Biochemist: What is the target, and where does the binder sit?

Structural biologist: It is a CHCH domain-containing protein from Dictyosteliales, possibly just one domain of it. The site spans two helices and the loop between them.

Biochemist: The target sequence is: MSSSNNSSGFVKNENRRPPPTMCDSVRAASLKCSETNSKYDCKIFFEAATKCRSEKTKLDDEEKTIKKYLNDELTEPQRISLQNRIDEIKSIKSKQYPVPN

The starting minibinder, 94 residues long, is: MSEMERVLRELREQAREFRRIARETPDPEERRSLERMAETSVFMGEIALRKRRKGGDESIREEVRQLRALLARYSPEKRRALLRALRRRRRARR

Predicted complex (target, then binder):
Amino acid sequence: MSSSNNSSGFVKNENRRPPPTMCDSVRAASLKCSETNSKYDCKIFFEAATKCRSEKTKLDDEEKTIKKYLNDELTEPQRISLQNRIDEIKSIKSKQYPVPN
Amino acid sequence: MSEMERVLRELREQAREFRRIARETPDPEERRSLERMAETSVFMGEIALRKRRKGGDESIREEVRQLRALLARYSPEKRRALLRALRRRRRARR
Repeated sequence: MSSSNNSSGFVKNENRRPPPTMCDSVRAASLKCSETNSKYDCKIFFEAATKCRSEKTKLDDEEKTIKKYLNDELTEPQRISLQNRIDEIKSIKSKQYPVPN
Repeated sequence: MSEMERVLRELREQAREFRRIARETPDPEERRSLERMAETSVFMGEIALRKRRKGGDESIREEVRQLRALLARYSPEKRRALLRALRRRRRARR
């Protein structure tokens, strides 16, 4: 379902639904809790959502820096290591951050 | 000691700390991630040093700014807090 919406983005804006993020599930859990409970009772979900956003920002910043370095002269071990880390960052961002019980 | 040299030293120290935390981390996926962060810190420092030898003063200043921003996000205080949390989890699990 989610991946098919990204194939033709340059043509139109009708598919402007924001791309899924790793924080969608924890954000949804926080909102669902807030529908029927007080802010204080939902604190654990709010904190998890905040941690998710902080983690995503760290991963985005690291990925950006690594991509700049991949455009430079590298030894083969350096290239492999930086590419492996980028692949790992993408894998982490492709999964949902854990929703607390 | 130049600003670049100070930043490179801090990156090596950061890498040592991540490796130390990784040795105490039982979860294989989490341990591997910490090890990659350590390796990334070392390699980014090596690449920056090579770029310094080729670039002018403006390139060096921009590189130092970027590396300092990265160091600030993984401050020593945050790394120590992670280690304390790991040790609490280990004691609770026994």

How do they meet?

Structural biologist: Binder helix 2 lies across target residues including Y69, Q78 and S81, while helix 3 reaches the target's K58, K68 and Y69. All structures and outcomes here are computed predictions, not measurements, and real binding may differ. Each variant is made from the running best, initially the starting design, and compared with it.

Biochemist: What happens with M44L and E63F in the binder?

Structural biologist: M44, on helix 2, touches target T65 and Y69, and E63, on helix 3, hydrogen-bonds to Y69. The pair is predicted to destabilize the complex, leaving the binder's placement uncertain. Phenylalanine cannot make that hydrogen bond, which may contribute.

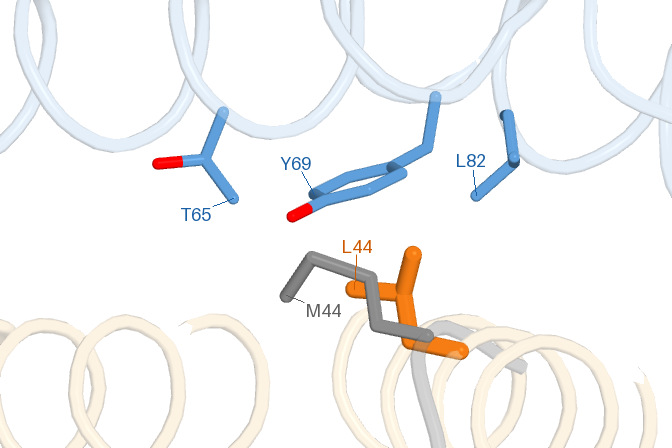
M44L is shown near target T65, Y69 and L82, with the old side chain gray, the new one orange and target residues blue. Dashes in these pictures mark polar contacts in a single prediction; some don't hold up in repeat predictions, and the text doesn't count them.

Biochemist: And E29L with E39I?

Structural biologist: Both are on helix 2, where E29 has no regular partner and E39 hydrogen-bonds to target S81. This variant is expected to reduce affinity and has no reliable pose. Losing the bond to the serine is one possible cause.

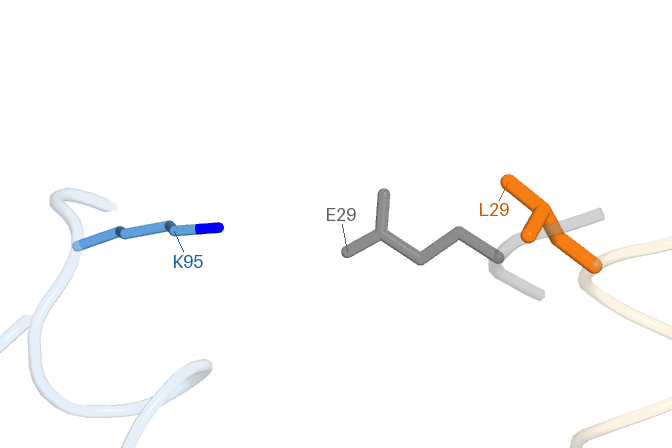
E29L is shown with target K95.

Biochemist: What about I47N and R73A?

Structural biologist: I47, on helix 2, rests against target Y69 and L74, and R73, on helix 3, against K58. Together they are predicted to destabilize the complex. The new contacts are uncertain, but polar asparagine probably suits that hydrophobic patch poorly.

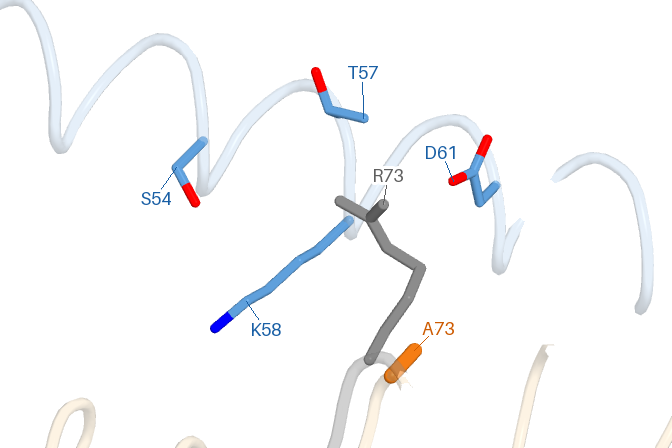
R73A is overlaid on the earlier pose, near target T57, K58 and D61.

Biochemist: Suppose M44L comes with R36Y?

Structural biologist: Binder M44 meets target T65 and Y69, while R36, also on helix 2, lies along N84 and R85 and forms a salt bridge with E88. Reduced affinity is expected, with no clear docking position. Tyrosine gives up the charge pairing, though either substitution could be responsible.

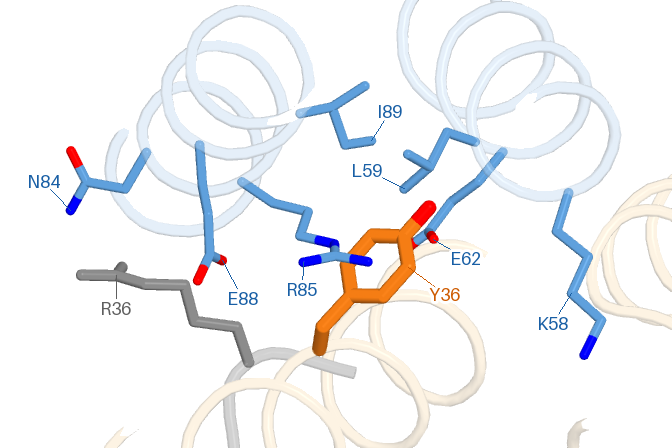
R36Y is overlaid on the earlier pose, with target residues including N84, R85 and E88.

Biochemist: How do R32L and E46S fare?

Structural biologist: On helix 2, R32 makes no consistent contact, and E46 hydrogen-bonds to target Q78. The combination is predicted to destabilize the complex. Its geometry is unresolved, but serine may be too short to reach the glutamine.

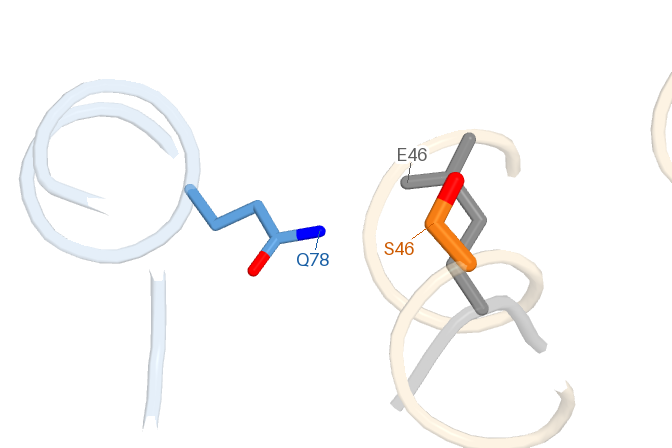
E46S is shown with target Q78.

Biochemist: And K51R with R73V?

Structural biologist: K51, on helix 2, forms a salt bridge with target D72, and binder R73 touches K58. This variant is expected to enhance affinity and becomes the running best. R51 keeps the bridge and also meets target Y69 and K68, despite the latter's like charge, while V73 still touches K58. Elsewhere, binder M44 reaches target L82, and binder Y74 hydrogen-bonds to E62. Arginine's broader head may help, but the credit cannot be divided.

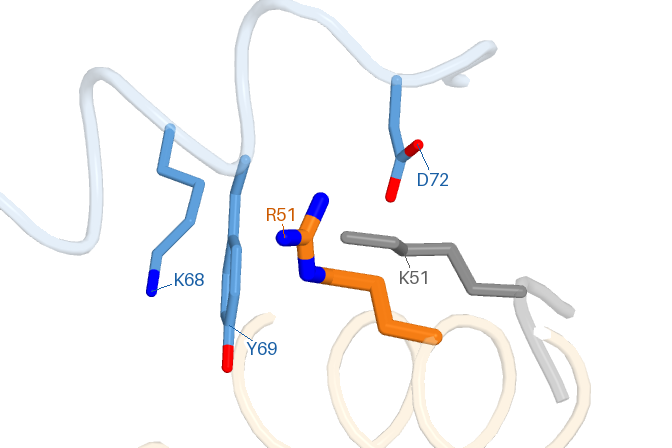
K51R is shown with target K68, Y69 and D72.

Biochemist: From there, what do E46S and E63R do?

Structural biologist: These glutamates hydrogen-bond to target Q78 and Y69, respectively. Replacing both is predicted to destabilize the complex severely, and no dependable pose emerges. Removing two hydrogen-bond acceptors is a plausible reason.

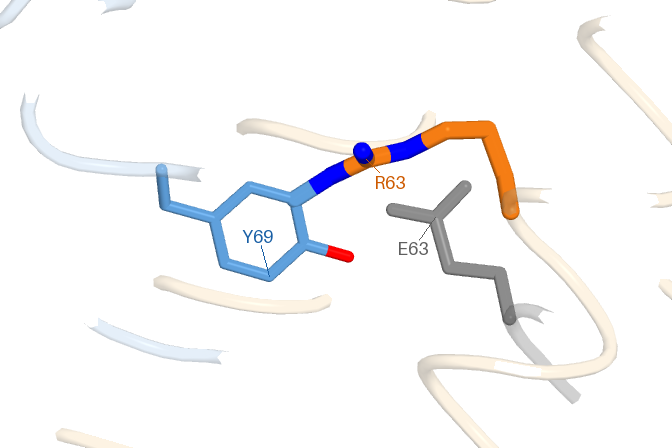
E63R is shown with target Y69.

Biochemist: What about R36Y alone?

Structural biologist: In the running best, R36 has no persistent target contact. The substitution is expected to reduce affinity sharply, and the binder cannot be placed with confidence. The contacts do not explain this.

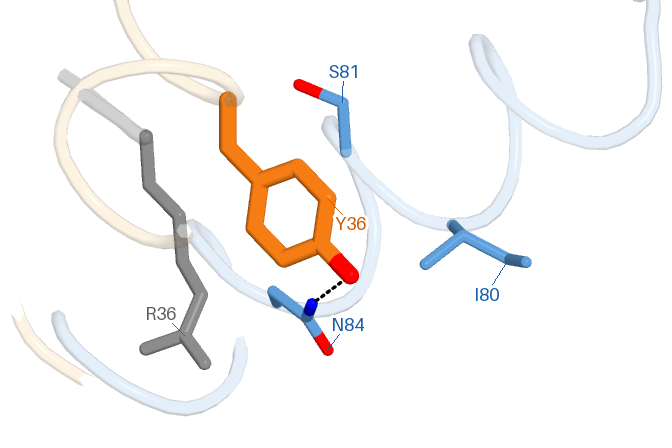
R36Y is shown with target I80, S81 and N84.

Biochemist: And R89A?

Structural biologist: R89, on helix 3, has no regular partner. Predicted affinity is essentially unchanged, and the substitution is not kept. Alanine also stays clear of the target, which probably explains it, although binder V73 gains contact with target E62.

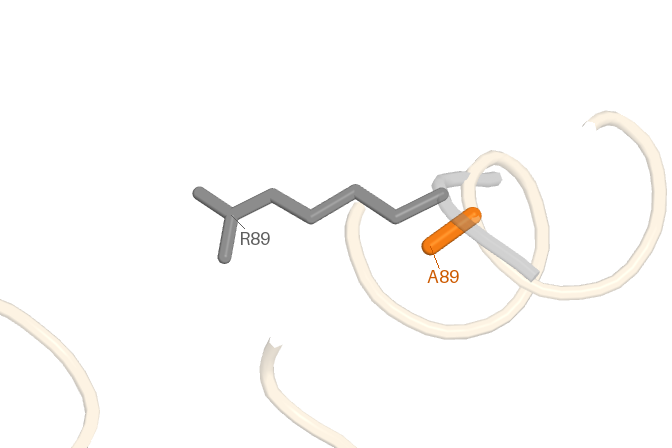
R89A is shown with no target residue near enough to draw.

Biochemist: What does R50F do?

Structural biologist: R50, on helix 2, hydrogen-bonds to the backbone of E73 in the target's loop. Phenylalanine is predicted to destabilize the complex greatly. Its position is uncertain, but its inability to donate that bond probably matters.

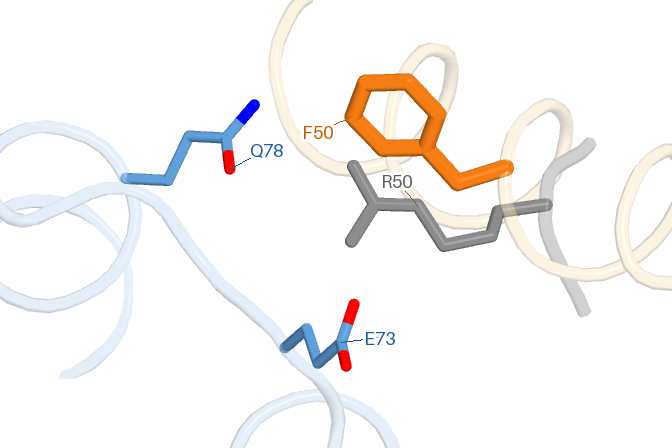
R50F is shown with target E73 and Q78.

Biochemist: How about F43Y with L67V?

Structural biologist: F43, on helix 2, nestles against target P77, Q78 and S81, while L67, on helix 3, grazes Y69. A large reduction in affinity is expected, without a trustworthy pose. The added hydroxyl may fit poorly, or valine may weaken the helix.

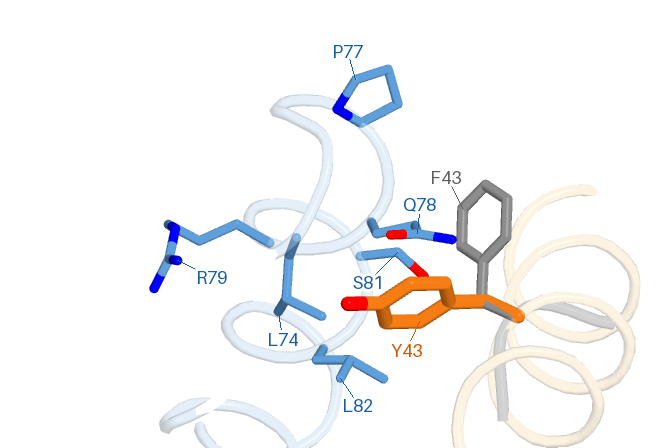
F43Y is overlaid on the earlier pose, near target P77, Q78 and S81.

Biochemist: And E46L with L67N?

Structural biologist: E46 bonds to target Q78, and L67 only brushes target Y69. This pair is predicted to destabilize the complex strongly, leaving the arrangement unclear. Leucine's side chain cannot hydrogen-bond and asparagine is a poor helix former, so both could contribute.

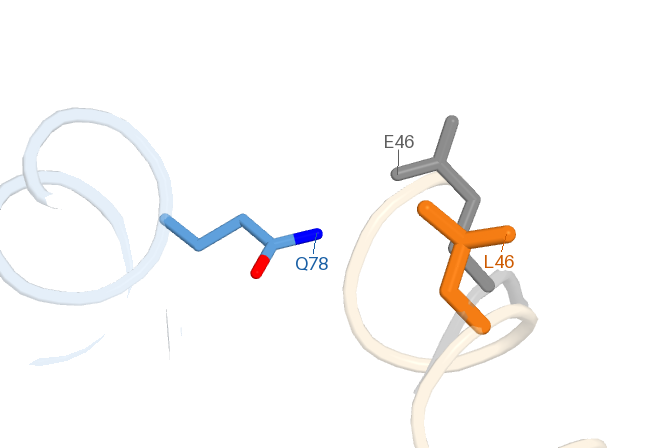
E46L is overlaid on the earlier pose, beside target Q78.

Biochemist: What happens with R51Y?

Structural biologist: R51 lies against target K68 and Y69 and pairs with D72. Tyrosine is expected to reduce affinity, and its contacts cannot be assigned. Lysine and arginine both form the salt bridge, suggesting that positive charge matters here.

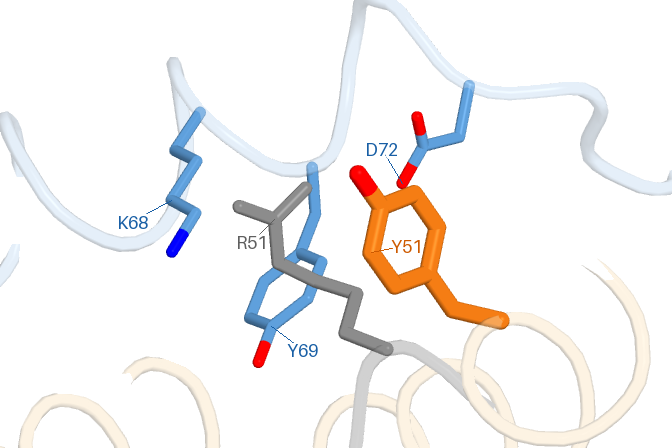
R51Y is shown with target K68, Y69 and D72.

Biochemist: And V73H?

Structural biologist: V73 touches target K58. Histidine is predicted to stabilize the complex greatly, making this the running best. It sits against target T57, K58 and D61 and hydrogen-bonds to D61. Binder R36, M37 and L70 gain contacts with target E88, R85 and D61, respectively, while binder M44 loses L82 and Y74 loses its bond to E62. A compact polar ring may suit this charged surface better than valine.

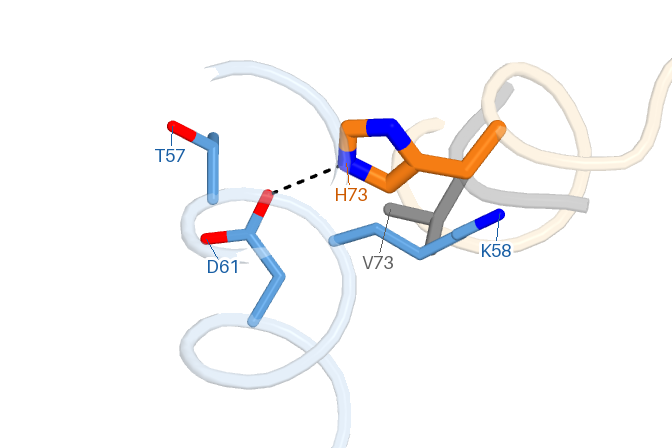
V73H is shown near target T57, K58 and D61, with the old binder overlaid on the new pose.

Biochemist: What about I47L and G55R?

Structural biologist: I47 contacts target Y69, L74 and Q78, whereas G55, in a binder loop, has no stable partner. The variant is expected to reduce affinity substantially and yields no convincing pose. Leucine's different branching may fit poorly, or the loop may need glycine's flexibility.

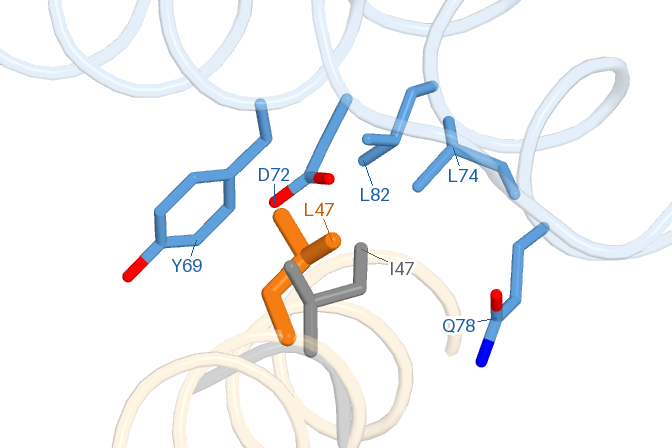
I47L is overlaid on the earlier pose, near target Y69, L74 and Q78.

Biochemist: And F18L with T40V?

Structural biologist: F18, on helix 1, makes no lasting target contact. T40, on helix 2, lightly touches target E62, I66, S81, L82 and R85. Marked destabilization of the complex is predicted. The binder docks differently, with V40 against target Y69 and Q78 and L18 still unengaged. Either the lost hydroxyl or altered packing inside the binder might cause the shift.

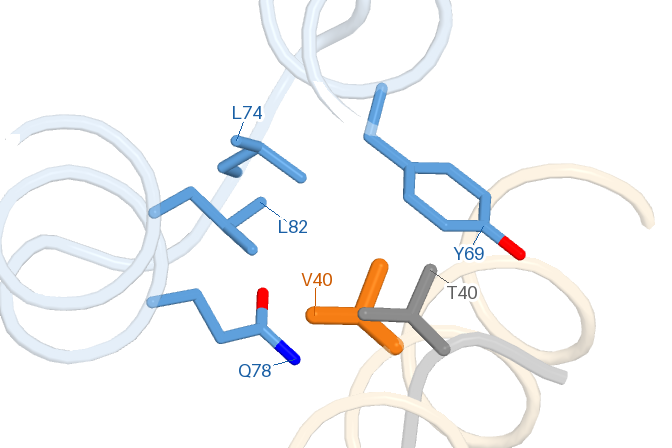
T40V is shown near target Y69, L74, Q78 and L82, with the old binder overlaid on the new pose.

Biochemist: What does M44L do alongside P76E?

Structural biologist: M44 now touches target T65, I66 and Y69, and P76, on helix 3, has no consistent partner. The pair is expected to enhance affinity and joins the running best. L44 meets target Y69 and L82, and E76 forms a salt bridge with target K58. Among other shifts, binder Y74 regains its bond to target E62, while binder L70 leaves D61 and T65. The new bridge and the removal of a helical proline may both help. M44L also appears in two unfavorable pairs, so its own effect is unknown.

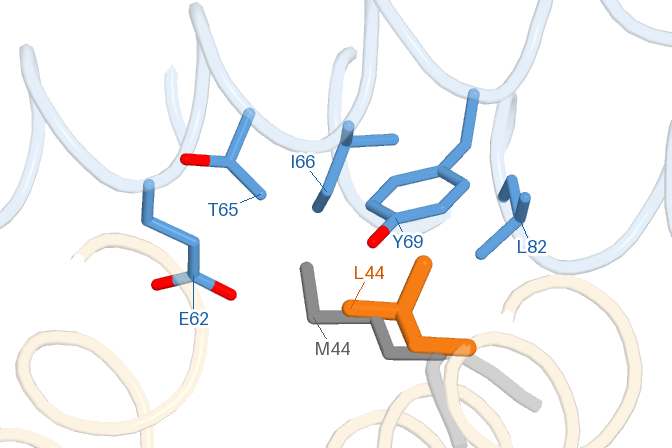
M44L is shown with target T65, I66, Y69 and L82.

Biochemist: And L67F?

Structural biologist: L67 rests against target Y69. The predicted stability of the complex is about the same, so leucine stays. Phenylalanine touches the same tyrosine, and its extra bulk apparently adds little.

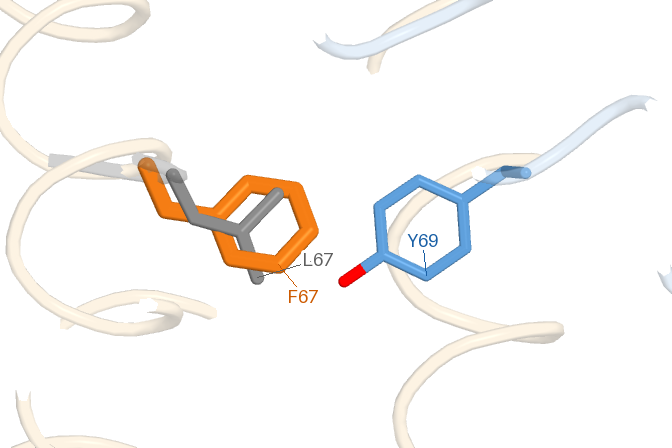
L67F is shown with target Y69.

Biochemist: Which design is best overall?

Structural biologist: The one carrying M44L, K51R, R73H and P76E. Its interface is confidently modelled, and it is expected to enhance affinity greatly over the start. Its sequence is: MSEMERVLRELREQAREFRRIARETPDPEERRSLERMAETSVFLGEIALRRRRKGGDESIREEVRQLRALLAHYSEEKRRALLRALRRRRRARR

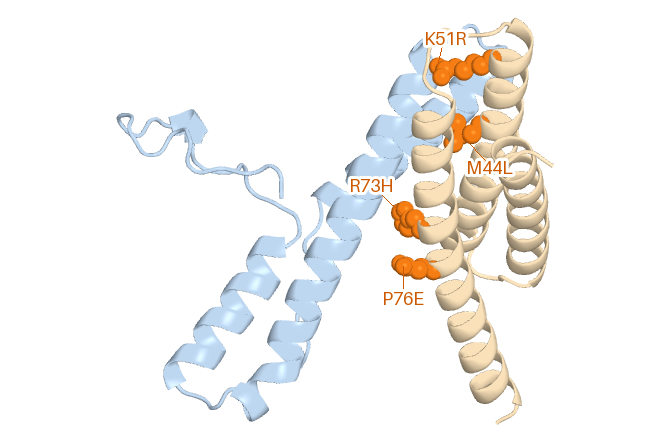
The final complex is shown with the target pale blue, the binder pale orange and side chains that differ from the start as orange spheres.

Biochemist: So what does this target want from a binder?

Structural biologist: The predictions favor a largely hydrophobic center, with binder F43 against target P77, Q78 and S81, binder L44, I47 and L67 around target Y69, and binder T40 beside I66 and L82. Position 67 accepts leucine or phenylalanine.

Around that center, they favor matched polar groups: arginines at binder 50 and 51 facing the target's acidic loop, and histidine at 73 with glutamate at 76 near target K58. The histidine is the one gain isolated by a single substitution, although its bond to target D61 is absent from the final model. Binder R36 pairs with target E88, and binder E39, E46 and E63 hydrogen-bond to target S81, Q78 and Y69.

The predictions disfavor the aromatic replacements tried at binder 36, 50 and 51. Less certainly, because the evidence comes from paired substitutions, they also favor leaving binder T40, F43, I47 and those three glutamates alone.